Mutational analysis of a nanobody against a Glomeromycetes protein

The site considered here mixes nonpolar side chains with charged and polar ones, spread over helices, loops and a stretch of strand. A binder must shield the nonpolar surface from water without burying charges that lack a partner. The target is a ribosomal protein/NADH dehydrogenase domain-containing protein from Glomeromycetes, possibly a single domain of it, and the binder is a nanobody (VHH). All structures and binding outcomes are computed predictions, not measurements.

Target sequence: MSKNIVKKIPISNLSRKIIDLRTGLGAVKLKPVVKKISLVYSVKNDNAGARYFKKENLPRIIYNNPGLPIEVSVLKEKGVKPTLTIEFDNSKDEIIDLTKKMSEDICIEFIQITDAKPAILI

Starting binder: QVQLVESGGGLVQAGGSLRLSCAASGSISSLKWMGWYRQAPGKQRDFLAVIFSNGSIYYADSVKGRFTISRDNAKNTAYLQMNSLKVEDTAVYYCAAQDRVSRSSPYWGQGTQVTVSS

Structure prediction before any mutation:
């Protein structure tokens, strides 16, 4: 905590970091039937939505679902279709086509497909 | 097959409040979520808030604490209460909704103009 400075770390700053991961778009608890998530996209395509989903939404999903296998494959080839795959226990995989979708729309679709609950109830 | 009609936009002074409404009609029995977006001139569409049929609510970080989304399920109407409005909130506000996942685009309203003057 103290590293050569005699002052306190503001509790509001620490609480804000935790609140940011526990609230907002992607801060969800997934049902046990969700077994794995796989994100694939290429830096050579116009995949801003997939890239921002990895950067903005996925950290919240990871934080609130410890132990869930999550794979991210960022490729360098042209023509790669950006996808988010959700594997279910004893059910067909669901594949979300991320083409031309914004990161928020991807996350909304993910929440709907998984029937996820908020990480904390507000 | 679903029509969304926004209302409640207008001119308001900075610091003021507005409440937007979005009435859904048509084949609405299976709507899974309703949400609000906005678009300022020359900018990309911004996500603001979404409410799911299971009651869960999510906000964009930029409006959390100032905007509140709610839904009247009996009327199939979503609301956006906007408080502490800033000039930067000036935009066309759009309602969106979806009844299925992965196989269709969301339905969109025509938009309602919100103008915040200083």
């Amino acid at each position: 905590m103290s590293k050569n400075i005699v002052k306190k770390i503001p509790i509001s700053n620490l609480s804000r970091k935790i609140i940011d991961l526990r609230t907002g778009l992607g801060a969800v608890k997934l049902k046990p039937v969700v077994k794995k998530i796989s994100l694939v996209y290429s830096v050579k395509n116009d995949n801003a939505g997939a890239r921002y989903f990895k950067k903005e939404n996925l950290p919240r999903i990871i934080y609130n679902n410890p132990g869930l296998p999550i794979e991210v494959s960022v490729l360098k080839e042209k023509g790669v279709k950006p996808t988010l795959t959700i594997e279910f226990d004893n059910s067909k995989d669901e594949i979300i086509d991320l083409t031309k979708k914004m990161s928020e729309d991807i996350c909304i679709e993910f929440i709907q497909i998984t029937d996820a609950k908020p990480a904390i109830l507000i | 097959q679903v029509q969304l009609v926004e209302s409640g936009g207008g001119l308001v002074q900075a610091g003021g409040s507005l409440r937007l409404s979005c009435a859904a009609s048509g084949s609405i029995s299976s709507l899974k979520w309703m949400g609000w977006y906005r678009q300022a001139p020359g900018k990309q569409r911004d996500f603001l808030a979404v409410i799911f049929s299971n009651g869960s609510i999510y906000y964009a970080d930029s409006v959390k604490g100032r905007f509140t989304i709610s839904r009247d399920n009996a009327k199939n109407t979503a609301y956006l209460q906007m408080n502490s409005l800033k000039v930067e909130d000036t935009a066309v506000y759009y309602c969106a909704a979806q009844d299925r996942v992965s196989r269709s685009s969301p339905y969109w309203g025509q938009g309602t103009q919100v103008t915040v003057s200083s």

Numbering runs sequentially along each chain, not by an antibody scheme. Mutations are always in the binder, and target residues are labelled as such. Each trial modifies the best design so far, the incumbent, and is compared with it. The starting design has no well-defined pose on the target, so its contacts are unknown.

Trial 1. The mutation is Y to F at position 58, in CDR2, where the tyrosine has no assignable contacts. Removing the hydroxyl seems to diminish predicted affinity, and the starting design remains the incumbent. The variant also lacks a reliable pose, so no contact explains the loss.

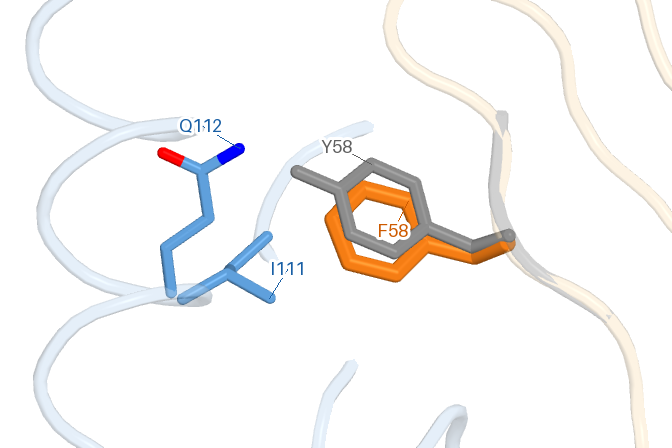
Y to F at position 58 near target I111 and Q112, with the old side chain gray, the new one orange and target residues blue. The close-ups each come from a single predicted structure, whose polar contacts are dashed; the text counts only contacts that most of the models share.

Trial 2. The same tyrosine is replaced by an aliphatic residue, Y to L at position 58. Basically, this pushes predicted binding downward, and it is discarded. The pose stays uncertain, so any preference for a ring here is tentative.

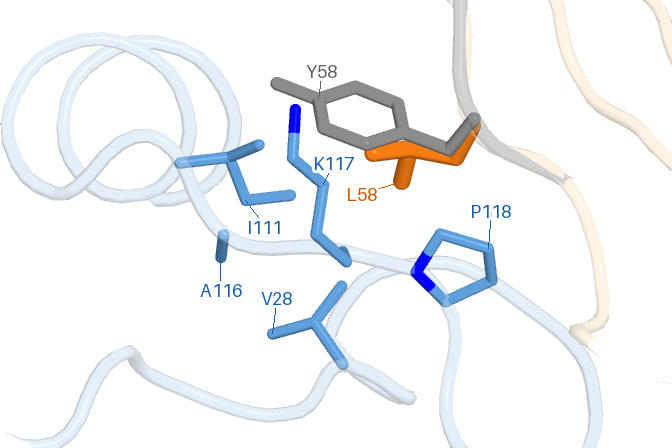
Y to L at position 58, with target V28, I111 and P118.

Trial 3. D to L at position 99 removes a CDR3 charge with no known partner. Assuming the binder acquires it, the modelled complex will be about as stable as before, and the incumbent stands. L99 only grazes target Q112, probably burying too little surface to matter.

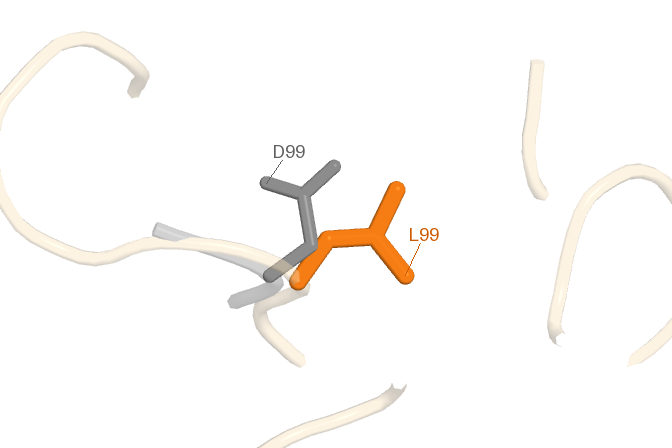
D to L at position 99, with no target residue close enough to show.

Trial 4. V to P at position 50 alters a CDR2 residue whose contacts are so far undefined. It seems to diminish predicted affinity and is dropped. No dependable pose emerges, but proline lacks a backbone NH and may disturb the strand leading into the loop.

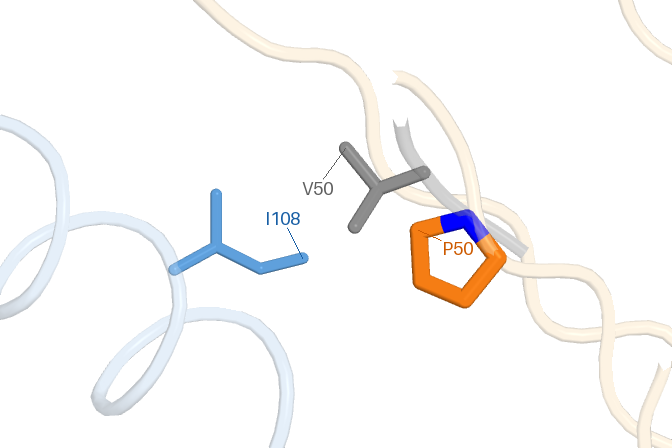
V to P at position 50, with target I108.

Trial 5. Three mutations are combined: Y to F at position 58, and in CDR3, D to T at position 99 and S to R at position 104. None of the old residues has established contacts. Basically, the set pushes predicted binding upward, and this design becomes the incumbent.

A defined pose appears, with F58 against a nonpolar patch of target L25, V28, I111 and P118, a natural setting for a phenyl ring. T99 and R104 make no persistent contact and may act through loop shape or charge. Since F58 alone was unfavorable in trial 1, the credit belongs to the combination.

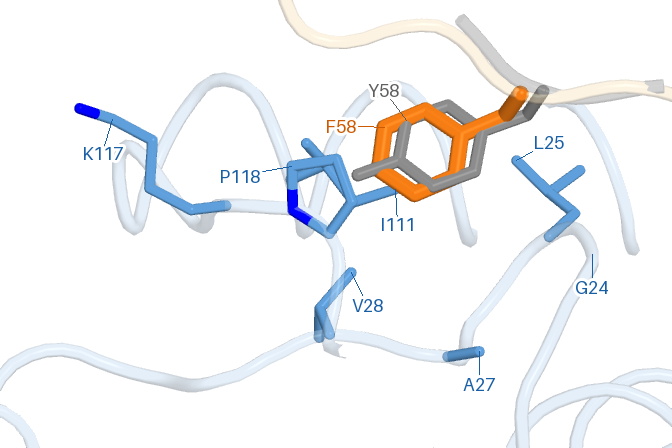
Y to F at position 58, with target L25, V28, I111 and P118.

Trial 6. The mutations are W to T at position 33, F to D at position 58 and V to L at position 101. W33, in CDR1, rests on target I108 and hydrogen-bonds to target Q112. F58 covers the nonpolar patch, while V101, in CDR3, has no lasting contact. Assuming the binder acquires all three, the modelled complex will be far less stable, so they are rejected. The defined pose disappears. Losing two aromatics and bringing a carboxylate to a nonpolar surface are plausible causes, though their effects cannot be separated.

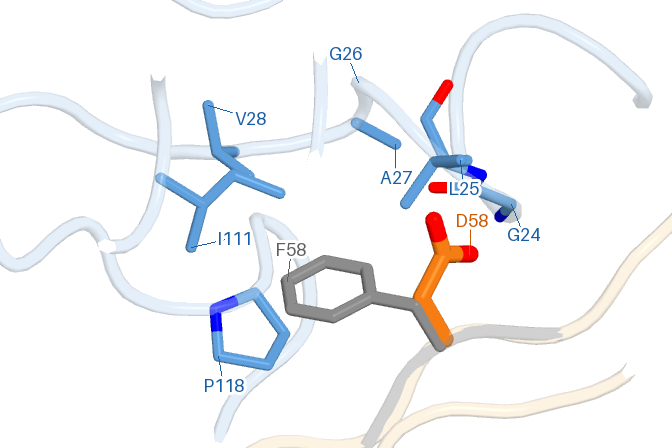
F to D at position 58, with target L25, V28, I111 and P118.

Trial 7. S to D at position 102 adds a charge where the CDR3 serine makes no consistent contact. It seems to diminish predicted affinity and is not kept. D102 finds no partner either, and binder V50 loses its packing against target I108. Repulsion from this largely acidic face of the target is a possible cause.

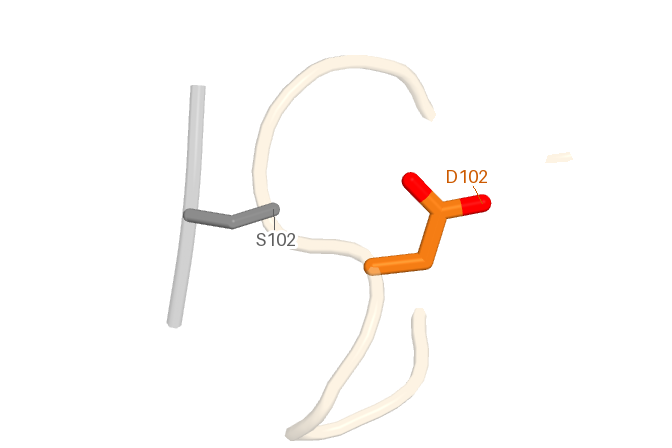
S to D at position 102, with no target residue within drawing range.

Trial 8. R to F at position 103 replaces a CDR3 arginine that only brushes target I95. Basically, this pushes predicted binding sharply downward, and the incumbent is retained. The variant has no reliable pose. So light a contact hardly explains the loss, but target E94 adjoins I95, and the arginine's positive charge may be what matters.

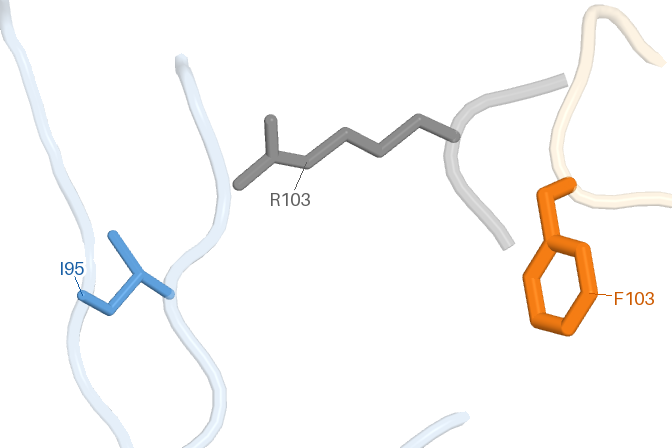
R to F at position 103, with target I95.

Trial 9. The mutations are W to F at position 33, F to M at position 52 and R to N at position 100. W33 engages target I108 and Q112, F52 in CDR2 lies against target I111 and Q112, and R100 in CDR3 just reaches that glutamine. Assuming the binder acquires this set, the modelled complex will be much less stable, and it is discarded. The pose becomes indeterminate. Phenylalanine lacks tryptophan's hydrogen-bond donor and methionine lacks a flat ring, so either could contribute, as could the lost charge.

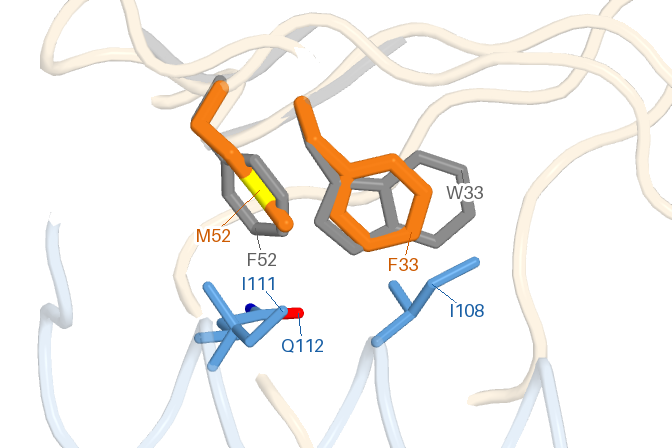
W to F at position 33 and F to M at position 52, with target I108, I111 and Q112.

Trial 10. F to A at position 58 removes the ring that covers target L25, V28, I111 and P118. It seems to diminish predicted affinity greatly and is rejected. No clear pose survives. This single mutation isolates position 58 and suggests that a methyl group is too small to cover the patch.

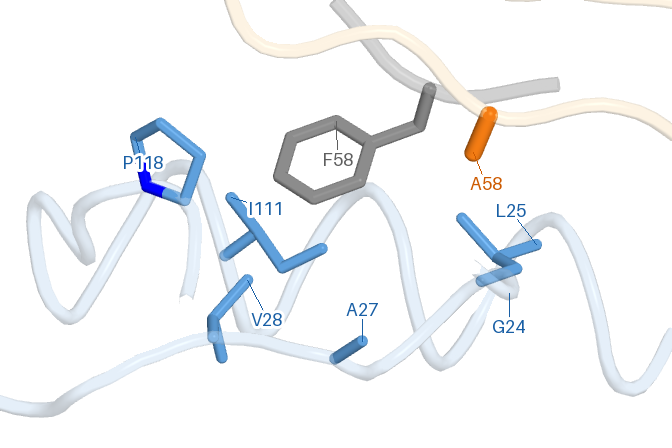
F to A at position 58, with target L25, V28, I111 and P118.

Trial 11. S to T at position 56 adds a methyl group to a CDR2 residue that sits against target P118. Basically, this pushes predicted binding steeply downward, leaving the incumbent in place. The pose is again undefined. A branched side chain may crowd the target proline or strain the CDR2 turn.

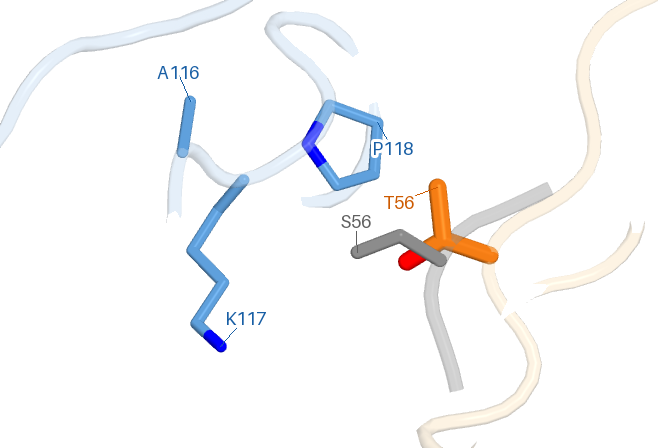
S to T at position 56, with target A116, K117 and P118.

Trial 12. S to D at position 53 changes a CDR2 serine with no stable target contact. Assuming the binder acquires it, the modelled complex will be far more stable, and the variant becomes the incumbent.

D53 has no stable target contact either, but the interface changes around it. Binder N54 gains a hydrogen bond to the backbone of target A116, binder R100 forms a salt bridge with target D115, and F58 reaches target G24. Meanwhile, binder F52 leaves target Q112, F58 leaves target P118, and binder D61 loses a salt bridge with target R60. The effect appears indirect, perhaps through stabilization of the CDR2 turn.

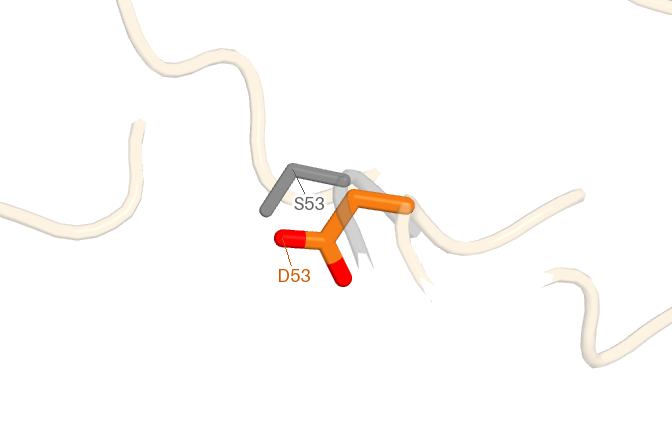
S to D at position 53, with no target residue near enough to appear.

Trial 13. S to G at position 56 removes a side chain that now only skims target K117 and P118. It seems to enhance predicted affinity, and this design takes over as the incumbent. G56 keeps a faint contact with target P118, while F58 loses target I111 and the salt bridge from R100 to target D115 disappears. These contacts do not explain the gain. Together with trial 11, the result suggests that this turn favors minimal bulk or a flexible backbone.

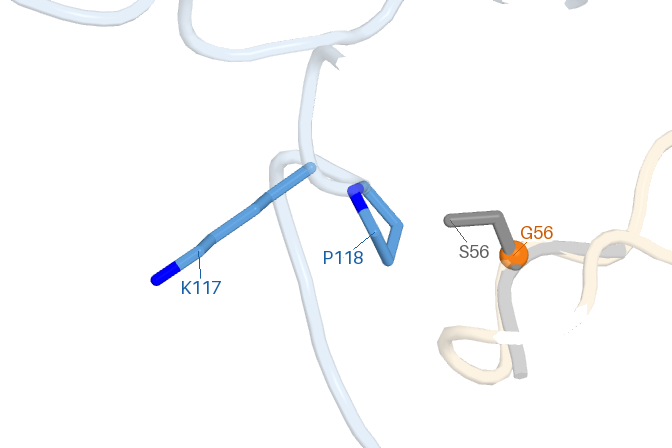
S to G at position 56, with target K117 and P118.

Trial 14. V to A at position 50 shortens a side chain that packs against target I108. Basically, this pushes predicted binding downward, so valine stays. A50 scarcely reaches the isoleucine, probably leaving a gap in the nonpolar packing.

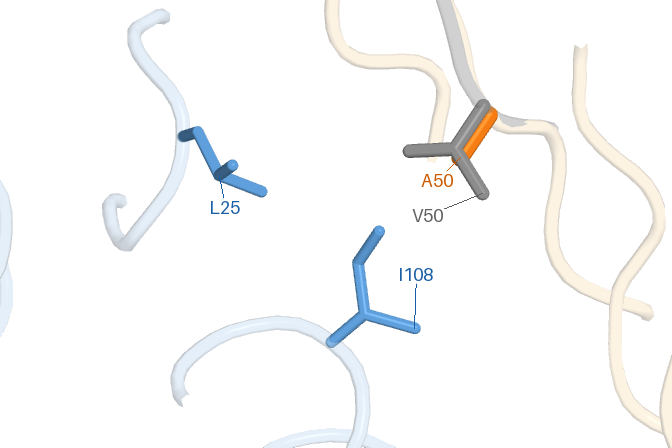
V to A at position 50, with target L25 and I108.

Trial 15. S to Y at position 102 enlarges a residue that now lightly touches target Q112. Assuming the binder acquires it, the modelled complex will be about as stable as before, and the incumbent is unchanged. Y102 hydrogen-bonds to target E109 and lies against both that residue and target I113. The cost of desolvating the glutamate and ordering the loop may offset these added contacts.

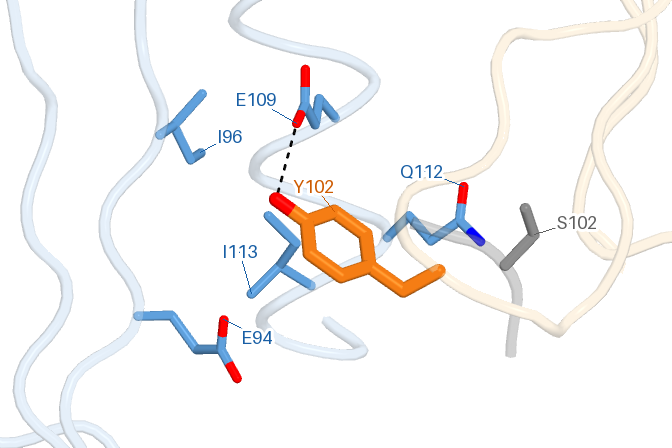
S to Y at position 102, with target E109, Q112 and I113.

Trial 16. The mutations are G to D at position 56, F to L at position 58 and S to G at position 102. G56 grazes target P118, F58 now lies on target G24, L25 and P118, and S102 grazes target Q112. Together, the mutations seem to diminish predicted affinity severely, and none is kept.

The pose shifts. D56 presses on target P118, L58 keeps target L25 and P118, and G102 has no persistent contact. Binder Y59, D61 and K64 gain contacts with target I122, R60 and T23, respectively. However, the binder loses the salt bridge from K32 to target D115, the packing of Y37 on target D105 and the hydrogen bond from N54 to target A116. Added bulk at 56 and a missing ring at 58 both fit earlier trials, but neither is isolated here.

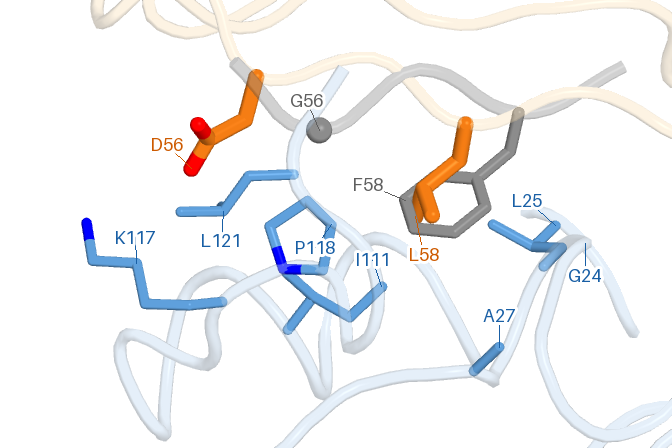
G to D at position 56 and F to L at position 58, with target G24, L25, K117 and P118.

Trial 17. F to Y at position 58 restores the hydroxyl to the ring that contacts target G24, L25 and P118. Basically, this pushes predicted binding neither up nor down, and the incumbent keeps phenylalanine. Y58 settles against target L25 and V28, suggesting that either ring can serve this patch in the present background.

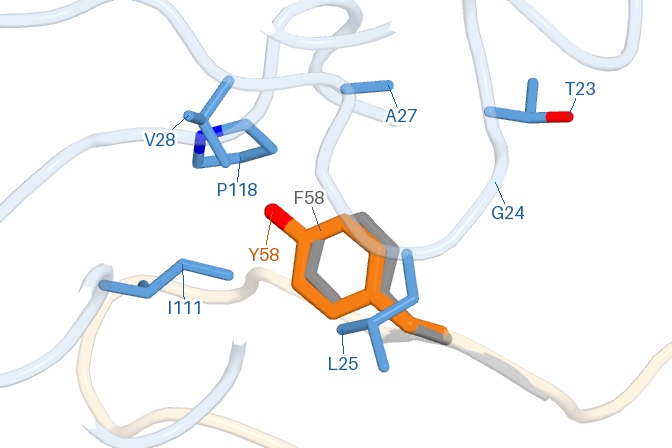
F to Y at position 58, with target G24, L25, V28 and P118.

The best design overall comes from trial 13. It has a well-defined modelled interface and far better predicted binding than the start. It carries S to D at position 53, S to G at 56, Y to F at 58, D to T at 99 and S to R at 104.

Final binder: QVQLVESGGGLVQAGGSLRLSCAASGSISSLKWMGWYRQAPGKQRDFLAVIFDNGGIFYADSVKGRFTISRDNAKNTAYLQMNSLKVEDTAVYYCAAQTRVSRRSPYWGQGTQVTVSS

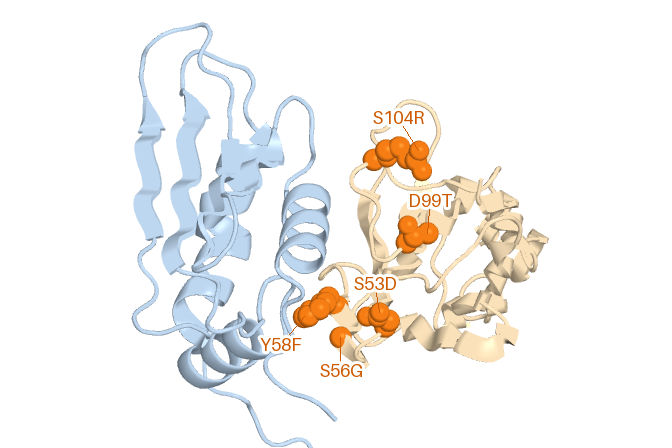
The final complex, with the target pale blue, the binder pale orange and side chains that differ from the start as orange spheres.

The predictions favor a largely aromatic binder surface over the target's helical I108 and I111 and the loop around its L25. Binder W33, V50, F52 and framework F47 all meet target I108, with F52 also covering target I111 and F47 reaching target L25 and E104. Position 58 needs a ring, F or Y, against the target L25 patch, and position 50 does better with valine than alanine.

Polar contacts complete the modelled interface. Binder K32 and R103 form salt bridges with target D115 and E94. Hydrogen bonds join binder W33 and the T99 backbone to target Q112, binder Y37 to target D105, and binder N54 to the target A116 backbone. Of these binder side chains, only R103 is tested alone. Binder D61 lies near the like-charged target D20, a possible liability that remains untested.

In CDR2, the predictions favor aspartate at 53 and glycine at 56, although neither makes a substantial contact. They disfavor branching at 56, small or aliphatic residues at 58, proline at 50, aspartate at 102 and trading the charge at 103 for a ring.